Interviewer: The target is a STAS/SEC14 domain-containing protein from Labilibaculum: MNVELIGRIDFKEMSAYCEKISKDNNLPGSLRILEDATLAVFDFDIDKVDQINQIMVSRIAGNRIIIHALLRTEPISTAYGMISEMANTDPRYNAKVFSTWQIAMDWLQSR

The starting antibody Fv, numbered sequentially along each chain, is: VH: EVQLVESGGGLVQPGGSLRLSCAASGYTSKYPITHWVRQAPGKGLEWVGYNIPYFDEINYNEKFKGRFTISSDKSKNTAYLQMNSLRAEDTAVYYCSRQRRPRTLDYWGQGTLVTVSS VL: DIQMTQSPSSLSASVGDRVTITCRASQAISILLAWYQQKPGKAPKLLIYSADELQTGVPSRFSGSGSGTDFTLTISSLQPEDFATYYCQESRNLPWTFGQGTKVEIK

In silico complex, binder last:
């Protein structure tokens, strides 16, 4: 599953996206995501990313496994991704931040 | 609102070393992001690198990698730029900047002048 | 690395003139461009982000436009306090790069 985030992404939009990948019944139980946010502008306070993590983890469907490659090249976007990696304490979620598409894809395919 | 104060600039001979400091006050963030930018006299702006202390994340303009080292002291809310093997072309005002908005350099210190001369 | 080329390098204008500064990127950067104003002896100050968004507190006579590779900063009615050097900055790729600057002098 390839996701491209472009332009302004506010807190409501990011929360809805995280909720969808956690519990949307139309998505596979084994969910592999390459998320390209290299052209995104996250328009919410970096300190709110902890809240998004809590929402996402609390709502993962019981049998869903999420493998999340986070493609970031901008310093704040990179920090957002590294905060998202902190949700890796839940065994149903496995995220990693990358700066290049090929390395991110290689990692995602190896899982 | 964050206030940034650079210090440690001065006159140094070629081949010498200098450590710049950027002390931050006023602003509180769990994940501060600090950039270094320089400007040679009468010239434009040149990005040096950034640091996210919480994650030990550092990124350099390749031009400076190996000679310049970015670091921080999280307990003092202070960023550092260690400059080694200095050359005349490193003569510049060195700014630190805190990023608040994505993709912009929102808060700047006053700058500290580094002069590399015999 | 993305190279940013500003035009002109300098200009002189009278109070009340419309001033246009252009910036060209060596590759497409979408809208990922900011404009800064720098007065002598001072740090740069953010004017415009995301190509056309005005920073809070910046007078409405400043505006930005463009996307892709060609961008414009416009001062609709130049004021005496607008004497400064203006820089564009791309934020698509690290290292972030600046244009060489445009010096605006008031006649």
């Amino acid at each position: 599953m390839n996701v491209e985030l472009i332009g302004r992404i506010d807190f409501k939009e990011m929360s809805a996206y995280c909720e969808k990948i956690s519990k949307d019944n139309n998505l596979p139980g084994s969910l592999r995501i390459l998320e390209d946010a290299t052209l995104a502008v996250f328009d919410f306070d970096i300190d709110k990313v902890d809240q998004i993590n809590q929402i996402m983890v609390s709502r993962i469907a019981g049998n869903r496994i999420i493998i999340h490659a986070l493609l970031r090249t901008e310093p704040i976007s990179t920090a957002y991704g590294m905060i998202s990696e902190m949700a890796n304490t839940d065994p149903r979620y496995n995220a990693k931040v990358f700066s290049t598409w090929q390395i991110a894809m290689d990692w995602l395919q190896s899982r | 609102e964050v206030q940034l104060v650079e210090s440690g600039g001065g006159l140094v001979q070629p081949g010498g070393s200098l450590r710049l400091s950027c002390a931050a006050s006023g602003y509180t963030s769990k994940y501060p992001i600090t950039h270094w930018v320089r400007q040679a006299p009468g010239k434009g702006l040149e990005w040096v690198g950034y640091n996210i202390p919480y994650f030990d994340e550092i990124n350099y303009n390749e031009k400076f990698k190996g000679r310049f080292t970015i670091s921080s002291d999280k307990s003092k809310n202070t960023a550092y730029l260690q400059m080694n093997s200095l050359r005349a072309e490193d003569t510049a005002v060195y700014y630190c900047s805190r990023q608040r908005r994505p993709r912009t350099l929102d808060y700047w210190g006053q700058g500290t002048l580094v002069t590399v001369s015999s | 690395d993305i190279q940013m080329t500003q035009s002109p390098s300098s200009l002189s204008a009278s109070v009340g003139d419309r001033v246009t500064i252009t910036c060209r990127a060596s590759q497409a950067i979408s809208i990922l461009l900011a404009w800064y104003q720098q007065k002598p002896g001072k740090a740069p100050k953010l004017l415009i982000y995301s190509a056309d968004e005005l920073q809070t507190g910046v007078p409405s006579r400043f505006s930005g436009s463009g996307s892709g590779t060609d961008f414009t900063l416009t001062i609709s009615s130049l004021q005496p306090e607008d004497f400064a050097t203006y820089y564009c900055q791309e934020s698509r790729n690290l290292p972030w790069t600046f244009g060489q600057g445009t010096k605006v002098e008031i006649k």

Designer: However plausible they seem, all structures and binding effects here are computed, not measured.

Interviewer: With the starting design as the template, is the variant with heavy-chain Y50->F and light-chain R92->K predicted to bind more strongly?

Designer: No, more weakly. In the template, heavy-chain Y50 rests against target P75, and light-chain R92 against target L39. Both replacements are conservative, yet the variant cannot be placed reliably on the target, so its contacts offer no explanation.

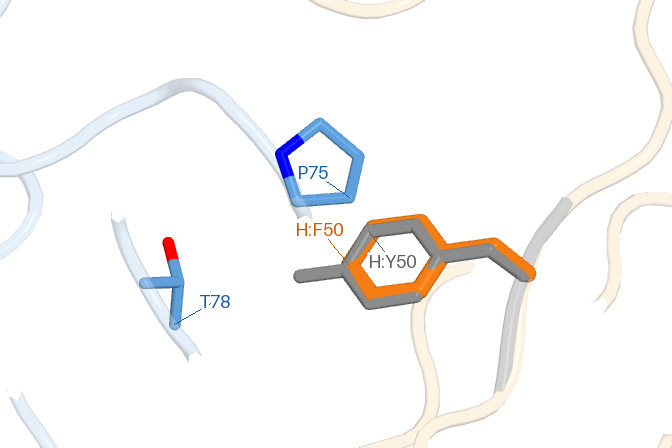
Heavy-chain Y50->F is overlaid on the template's pose near target P75 and T78, with the old side chain gray, the new one orange and target residues blue. In every panel, a dashed line is a polar contact in that particular model; the text follows the consensus of the predictions, so the two can differ.

Interviewer: Up, down or flat: how do heavy-chain E57->I and light-chain L94->V affect predicted binding?

Designer: Down. Heavy-chain E57 lies against target M82, while light-chain L94 only grazes target T73. Both new side chains branch close to the backbone and may fit awkwardly, but there is no dependable pose to confirm that.

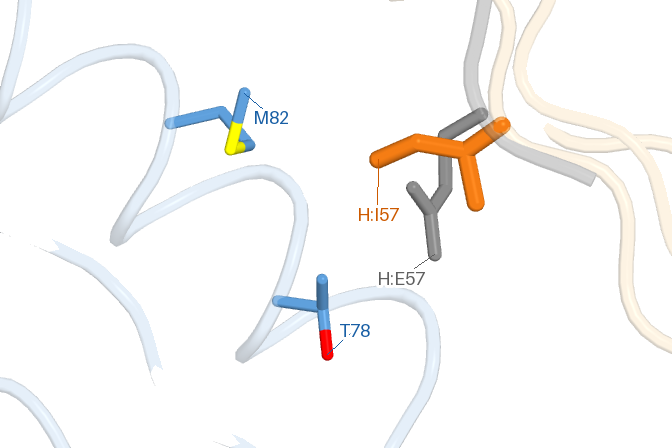
Heavy-chain E57->I is shown with target T78 and M82.

Interviewer: Does heavy-chain R103->L with light-chain Y49->H retain, exceed or fall short of the template's modelled binding?

Designer: It falls short. Heavy-chain R103 hydrogen-bonds to the backbone of target T38 and A40, and its own backbone bonds to target E74. Light-chain Y49, in the framework, has no steady contact. Leucine cannot make side-chain hydrogen bonds, a plausible cause, though the variant's placement is uncertain.

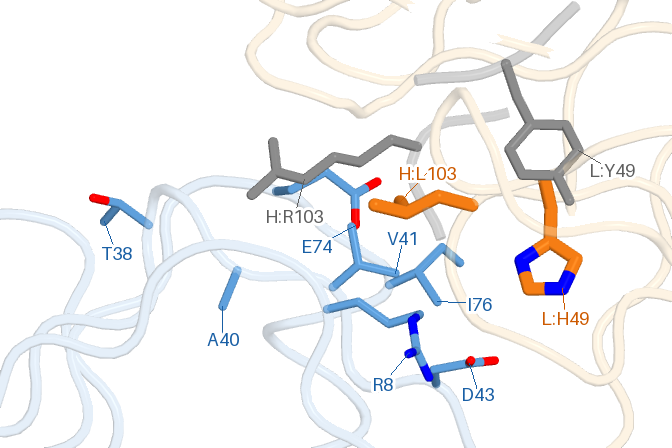
Heavy-chain R103->L and light-chain Y49->H are shown with target residues including T38, A40, D43 and E74.

Interviewer: Is the variant with light-chain R92->L and L94->E expected to be a stronger binder?

Designer: No, far weaker. These CDR-L3 positions sit by target L39 and T73 in the template. Removing a positive charge and adding a negative one may be unfavorable near target E74, but that is a guess, since no clear binding mode emerges.

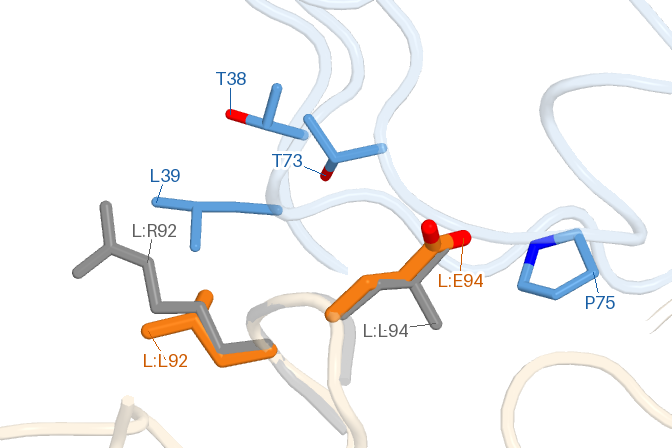
Light-chain R92->L and L94->E are shown with target T38, L39, T73 and P75.

Interviewer: Which way does predicted binding move with heavy-chain F55->N and R100->G?

Designer: Sharply down. Heavy-chain F55 covers target M82, I83 and M86, a hydrophobic helical patch, and heavy-chain R100 brushes target I76. Small, polar asparagine is a poor match for that patch, and glycine may loosen CDR-H3. Either could explain why the variant finds no settled position.

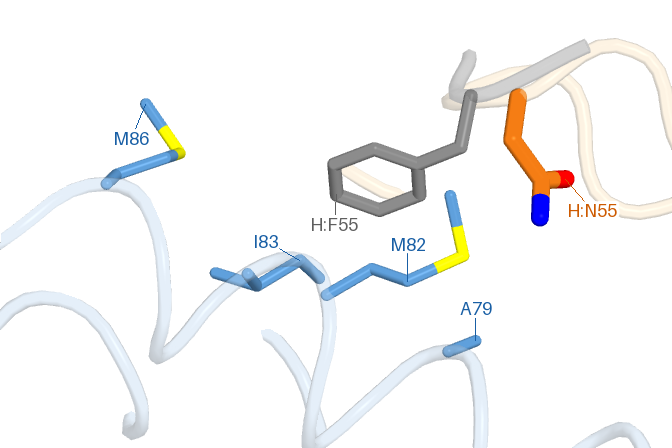
Heavy-chain F55->N is shown with target A79, M82, I83 and M86.

Interviewer: Does heavy-chain I52->V with light-chain E53->D match the template's computed binding, beat it or fall short?

Designer: It falls far short. Heavy-chain I52 touches target A79, while light-chain E53 has no consistent partner. Each replacement removes one carbon, so valine might no longer reach the small alanine, but the new complex is too uncertain to tell.

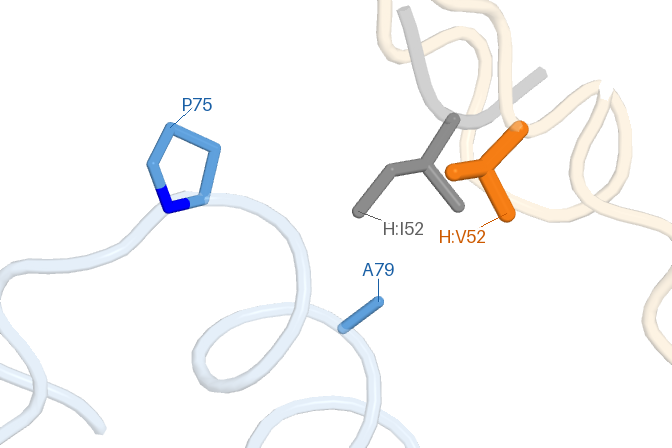
Heavy-chain I52->V is shown with target P75 and A79.

Interviewer: Do heavy-chain Y50->F and Y54->E make a stronger predicted binder?

Designer: No, about equivalent, so the template stays. Phenylalanine meets target P75 as tyrosine does, suggesting the hydroxyl is dispensable. Heavy-chain Y54 only skims target M86, and glutamate gives up that touch at little apparent cost.

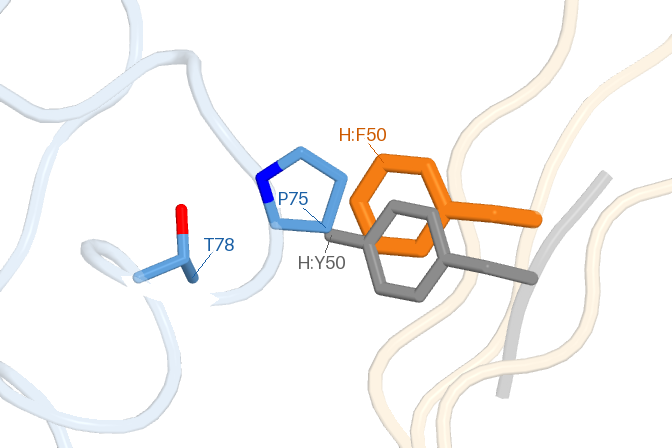
Heavy-chain Y50->F is shown with target P75 and T78.

Interviewer: Is modelled binding up, down or flat for heavy-chain Y50->F with Y54->R?

Designer: Flat, and the template is again unchanged. Heavy-chain F50 keeps target P75, arginine grazes target M86, and heavy-chain I52 picks up target T78. Heavy-chain position 54 seems to accept either charge. These two neutral variants also cast suspicion on light-chain R92->K for the first variant's decline.

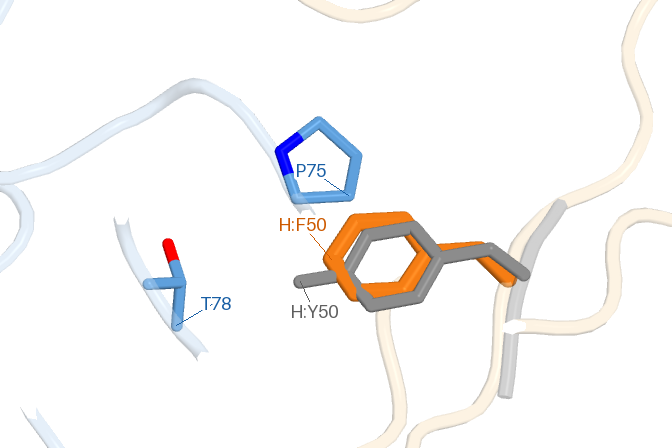
Heavy-chain Y50->F appears beside target P75 and T78.

Interviewer: With heavy-chain I33->D and F55->L, is predicted binding retained, exceeded or reduced?

Designer: Greatly reduced. In the template, heavy-chain I33 sits against target P75 and I76, and heavy-chain F55 against the patch around target M82. Aspartate would put charge on a nonpolar surface, and leucine offers less area than phenylalanine. Without a trustworthy pose, both remain inferences.

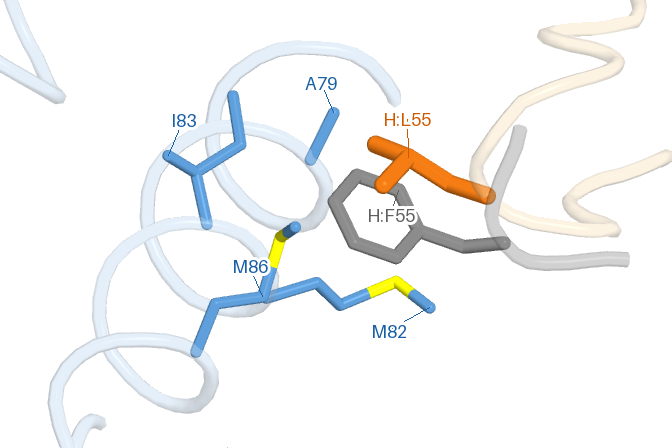
Heavy-chain F55->L is shown with target A79, M82, I83 and M86.

Interviewer: Is heavy-chain K30->R with light-chain W96->L predicted to bind more tightly?

Designer: No, much more weakly. Heavy-chain K30 has no stable contact in the template, whereas light-chain W96 leans on target E74 and P75. Losing the broad indole ring is the likelier cause, though the replacements come together and the variant's orientation is unresolved.

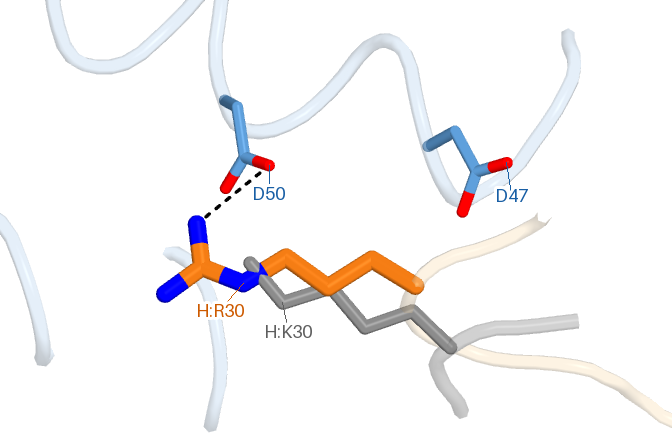
Heavy-chain K30->R is shown with target D47 and D50.

Interviewer: Up, down or flat for computed binding with heavy-chain H35->F and light-chain S50->A?

Designer: Up, and this becomes the template. Histidine touches target P75, while phenylalanine meets target I76, and the new alanine gains target V41. Both plausibly suit these nonpolar partners.

The interface also shifts. Heavy-chain S29 and the backbone of heavy-chain K30 now hydrogen-bond to target D47, and heavy-chain Y31 reaches target D50. Meanwhile, heavy-chain I33 leaves target P75, heavy-chain E57 leaves target M82, and heavy-chain Q99 loses its hydrogen bond to target E74.

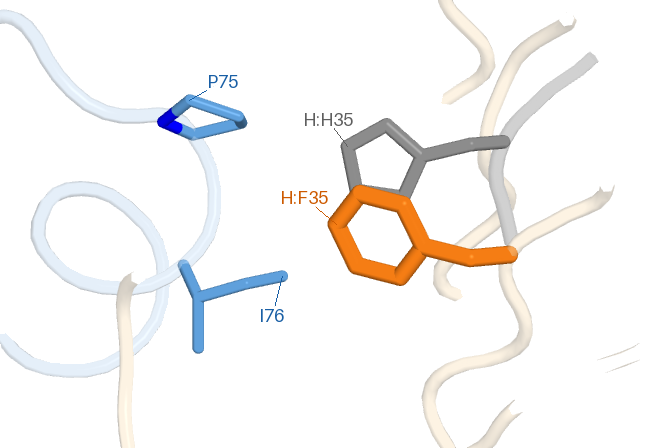
Heavy-chain H35->F is shown with target P75 and I76.

Interviewer: Do light-chain A50->K and E53->Q retain, exceed or fall short of this template's predicted binding?

Designer: They fall far short. Where alanine touches target V41, lysine forms a salt bridge with target D43, but heavy-chain R101 loses its own bridge to that residue. The lysine may simply displace an existing partner. Light-chain position 53 also loses its contact with target R8, and heavy-chain F55 comes off target A79.

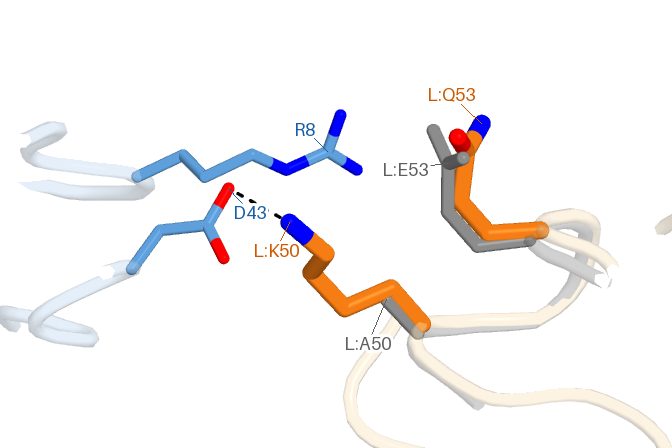
Light-chain A50->K and E53->Q are shown with target R8 and D43, with the template overlaid on the variant's pose.

Interviewer: Is heavy-chain E57->M with light-chain E53->Q a stronger binder in the predictions?

Designer: Yes, stronger, and both carry forward. Heavy-chain E57 has no steady partner, while flexible, nonpolar methionine reaches target P75. Glutamine keeps the glutamate's contact with target R8, which points to lysine as the previous variant's likelier problem.

Heavy-chain N59 also gains target P75, and heavy-chain R103 adds a salt bridge to target E74 and a hydrogen bond to target S77. In exchange, heavy-chain Y50, R101 and P102 lose close packing with target P75, D43 and I76, respectively.

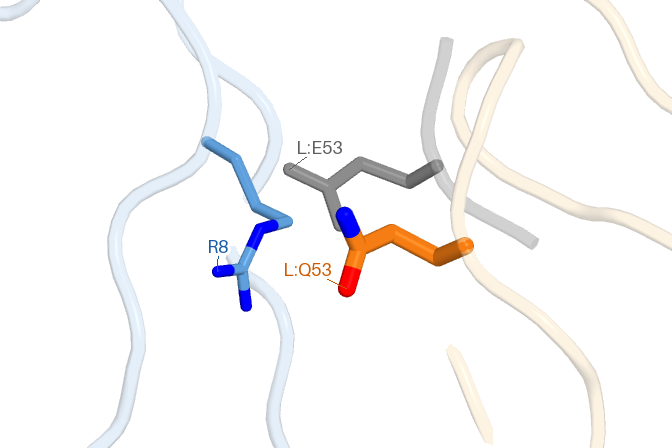
Light-chain E53->Q is shown with target R8.

Interviewer: Where does expected binding go with heavy-chain N59->L and light-chain R92->Y?

Designer: Up, making this the template. Leucine sits against target P75 as asparagine does, and may suit the nonpolar ring better. Light-chain R92 only brushes target T38 and L39, tyrosine makes no lasting contact, and light-chain L94 loses target P75. The contacts alone do not explain the gain.

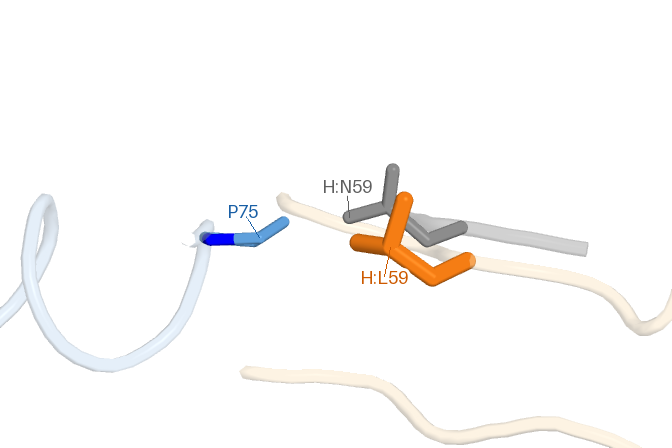
Heavy-chain N59->L is shown with target P75.

Interviewer: Does heavy-chain R103->Q with light-chain A50->K keep, surpass or fall below the template's modelled binding?

Designer: It falls far below. Glutamine loses arginine's salt bridge to target E74 and hydrogen bond to target S77, merely skimming target V41 and E74. Alanine only grazes target R8, whereas lysine contacts target R8 and V41 and bridges to target D43. However, light-chain Y49 loses its hydrogen bond and packing with that aspartate. Lysine again seems to compete for it, though either replacement could drive the drop.

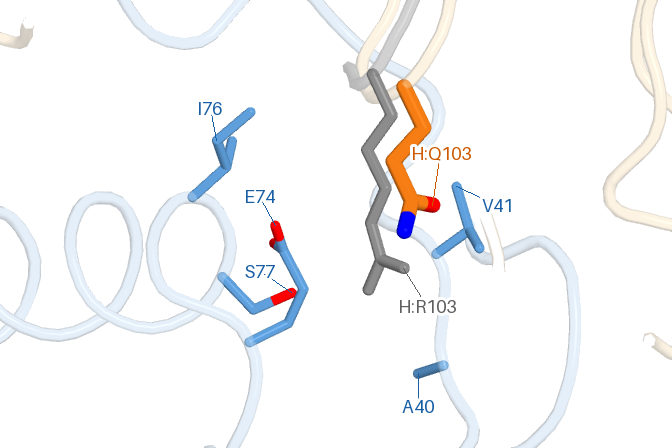
Heavy-chain R103->Q is shown with target A40, V41, E74, I76 and S77.

Interviewer: Which design comes out best overall?

Designer: The one carrying heavy-chain H35->F, E57->M and N59->L with light-chain S50->A, E53->Q and R92->Y. It is predicted to bind far better than the start, with a confidently modelled interface. Its sequence is: VH: EVQLVESGGGLVQPGGSLRLSCAASGYTSKYPITFWVRQAPGKGLEWVGYNIPYFDMILYNEKFKGRFTISSDKSKNTAYLQMNSLRAEDTAVYYCSRQRRPRTLDYWGQGTLVTVSS VL: DIQMTQSPSSLSASVGDRVTITCRASQAISILLAWYQQKPGKAPKLLIYAADQLQTGVPSRFSGSGSGTDFTLTISSLQPEDFATYYCQESYNLPWTFGQGTKVEIK

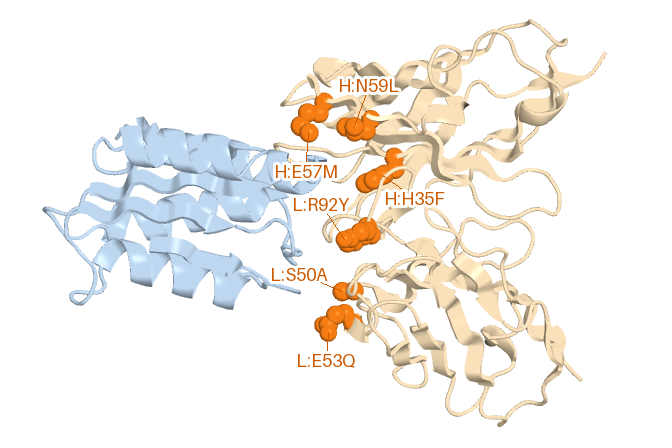
The whole final complex shows the target in pale blue and the binder in pale orange, with side chains that differ from the start as orange spheres.

Interviewer: What does this target want from a binder?

Designer: The predictions favor aromatic and other nonpolar side chains over its helices. Heavy-chain F35 and Y50 and light-chain W96 gather around target I76, while heavy-chain M57 and L59 cover target P75. Heavy-chain F55 spans target A79, M82, I83 and M86, heavy-chain Y31 meets target I46 and I83, and heavy-chain P102 lies against target F42 and Y80.

Around that core, they favor positive charges and hydrogen-bond donors facing the target's acids: heavy-chain S29, K30 and Y31 at target D47 and D50, heavy-chain R103 at target E74, and heavy-chain R101 with light-chain Y49 at target D43.

Because the replacements come in pairs, individual warnings are tentative. The predictions argue against shrinking heavy-chain I52, heavy-chain F55 or light-chain W96, putting an acid at heavy-chain 33, or removing heavy-chain R103. They also favor alanine over lysine at light-chain 50, where a new salt bridge appears to come at the expense of existing contacts.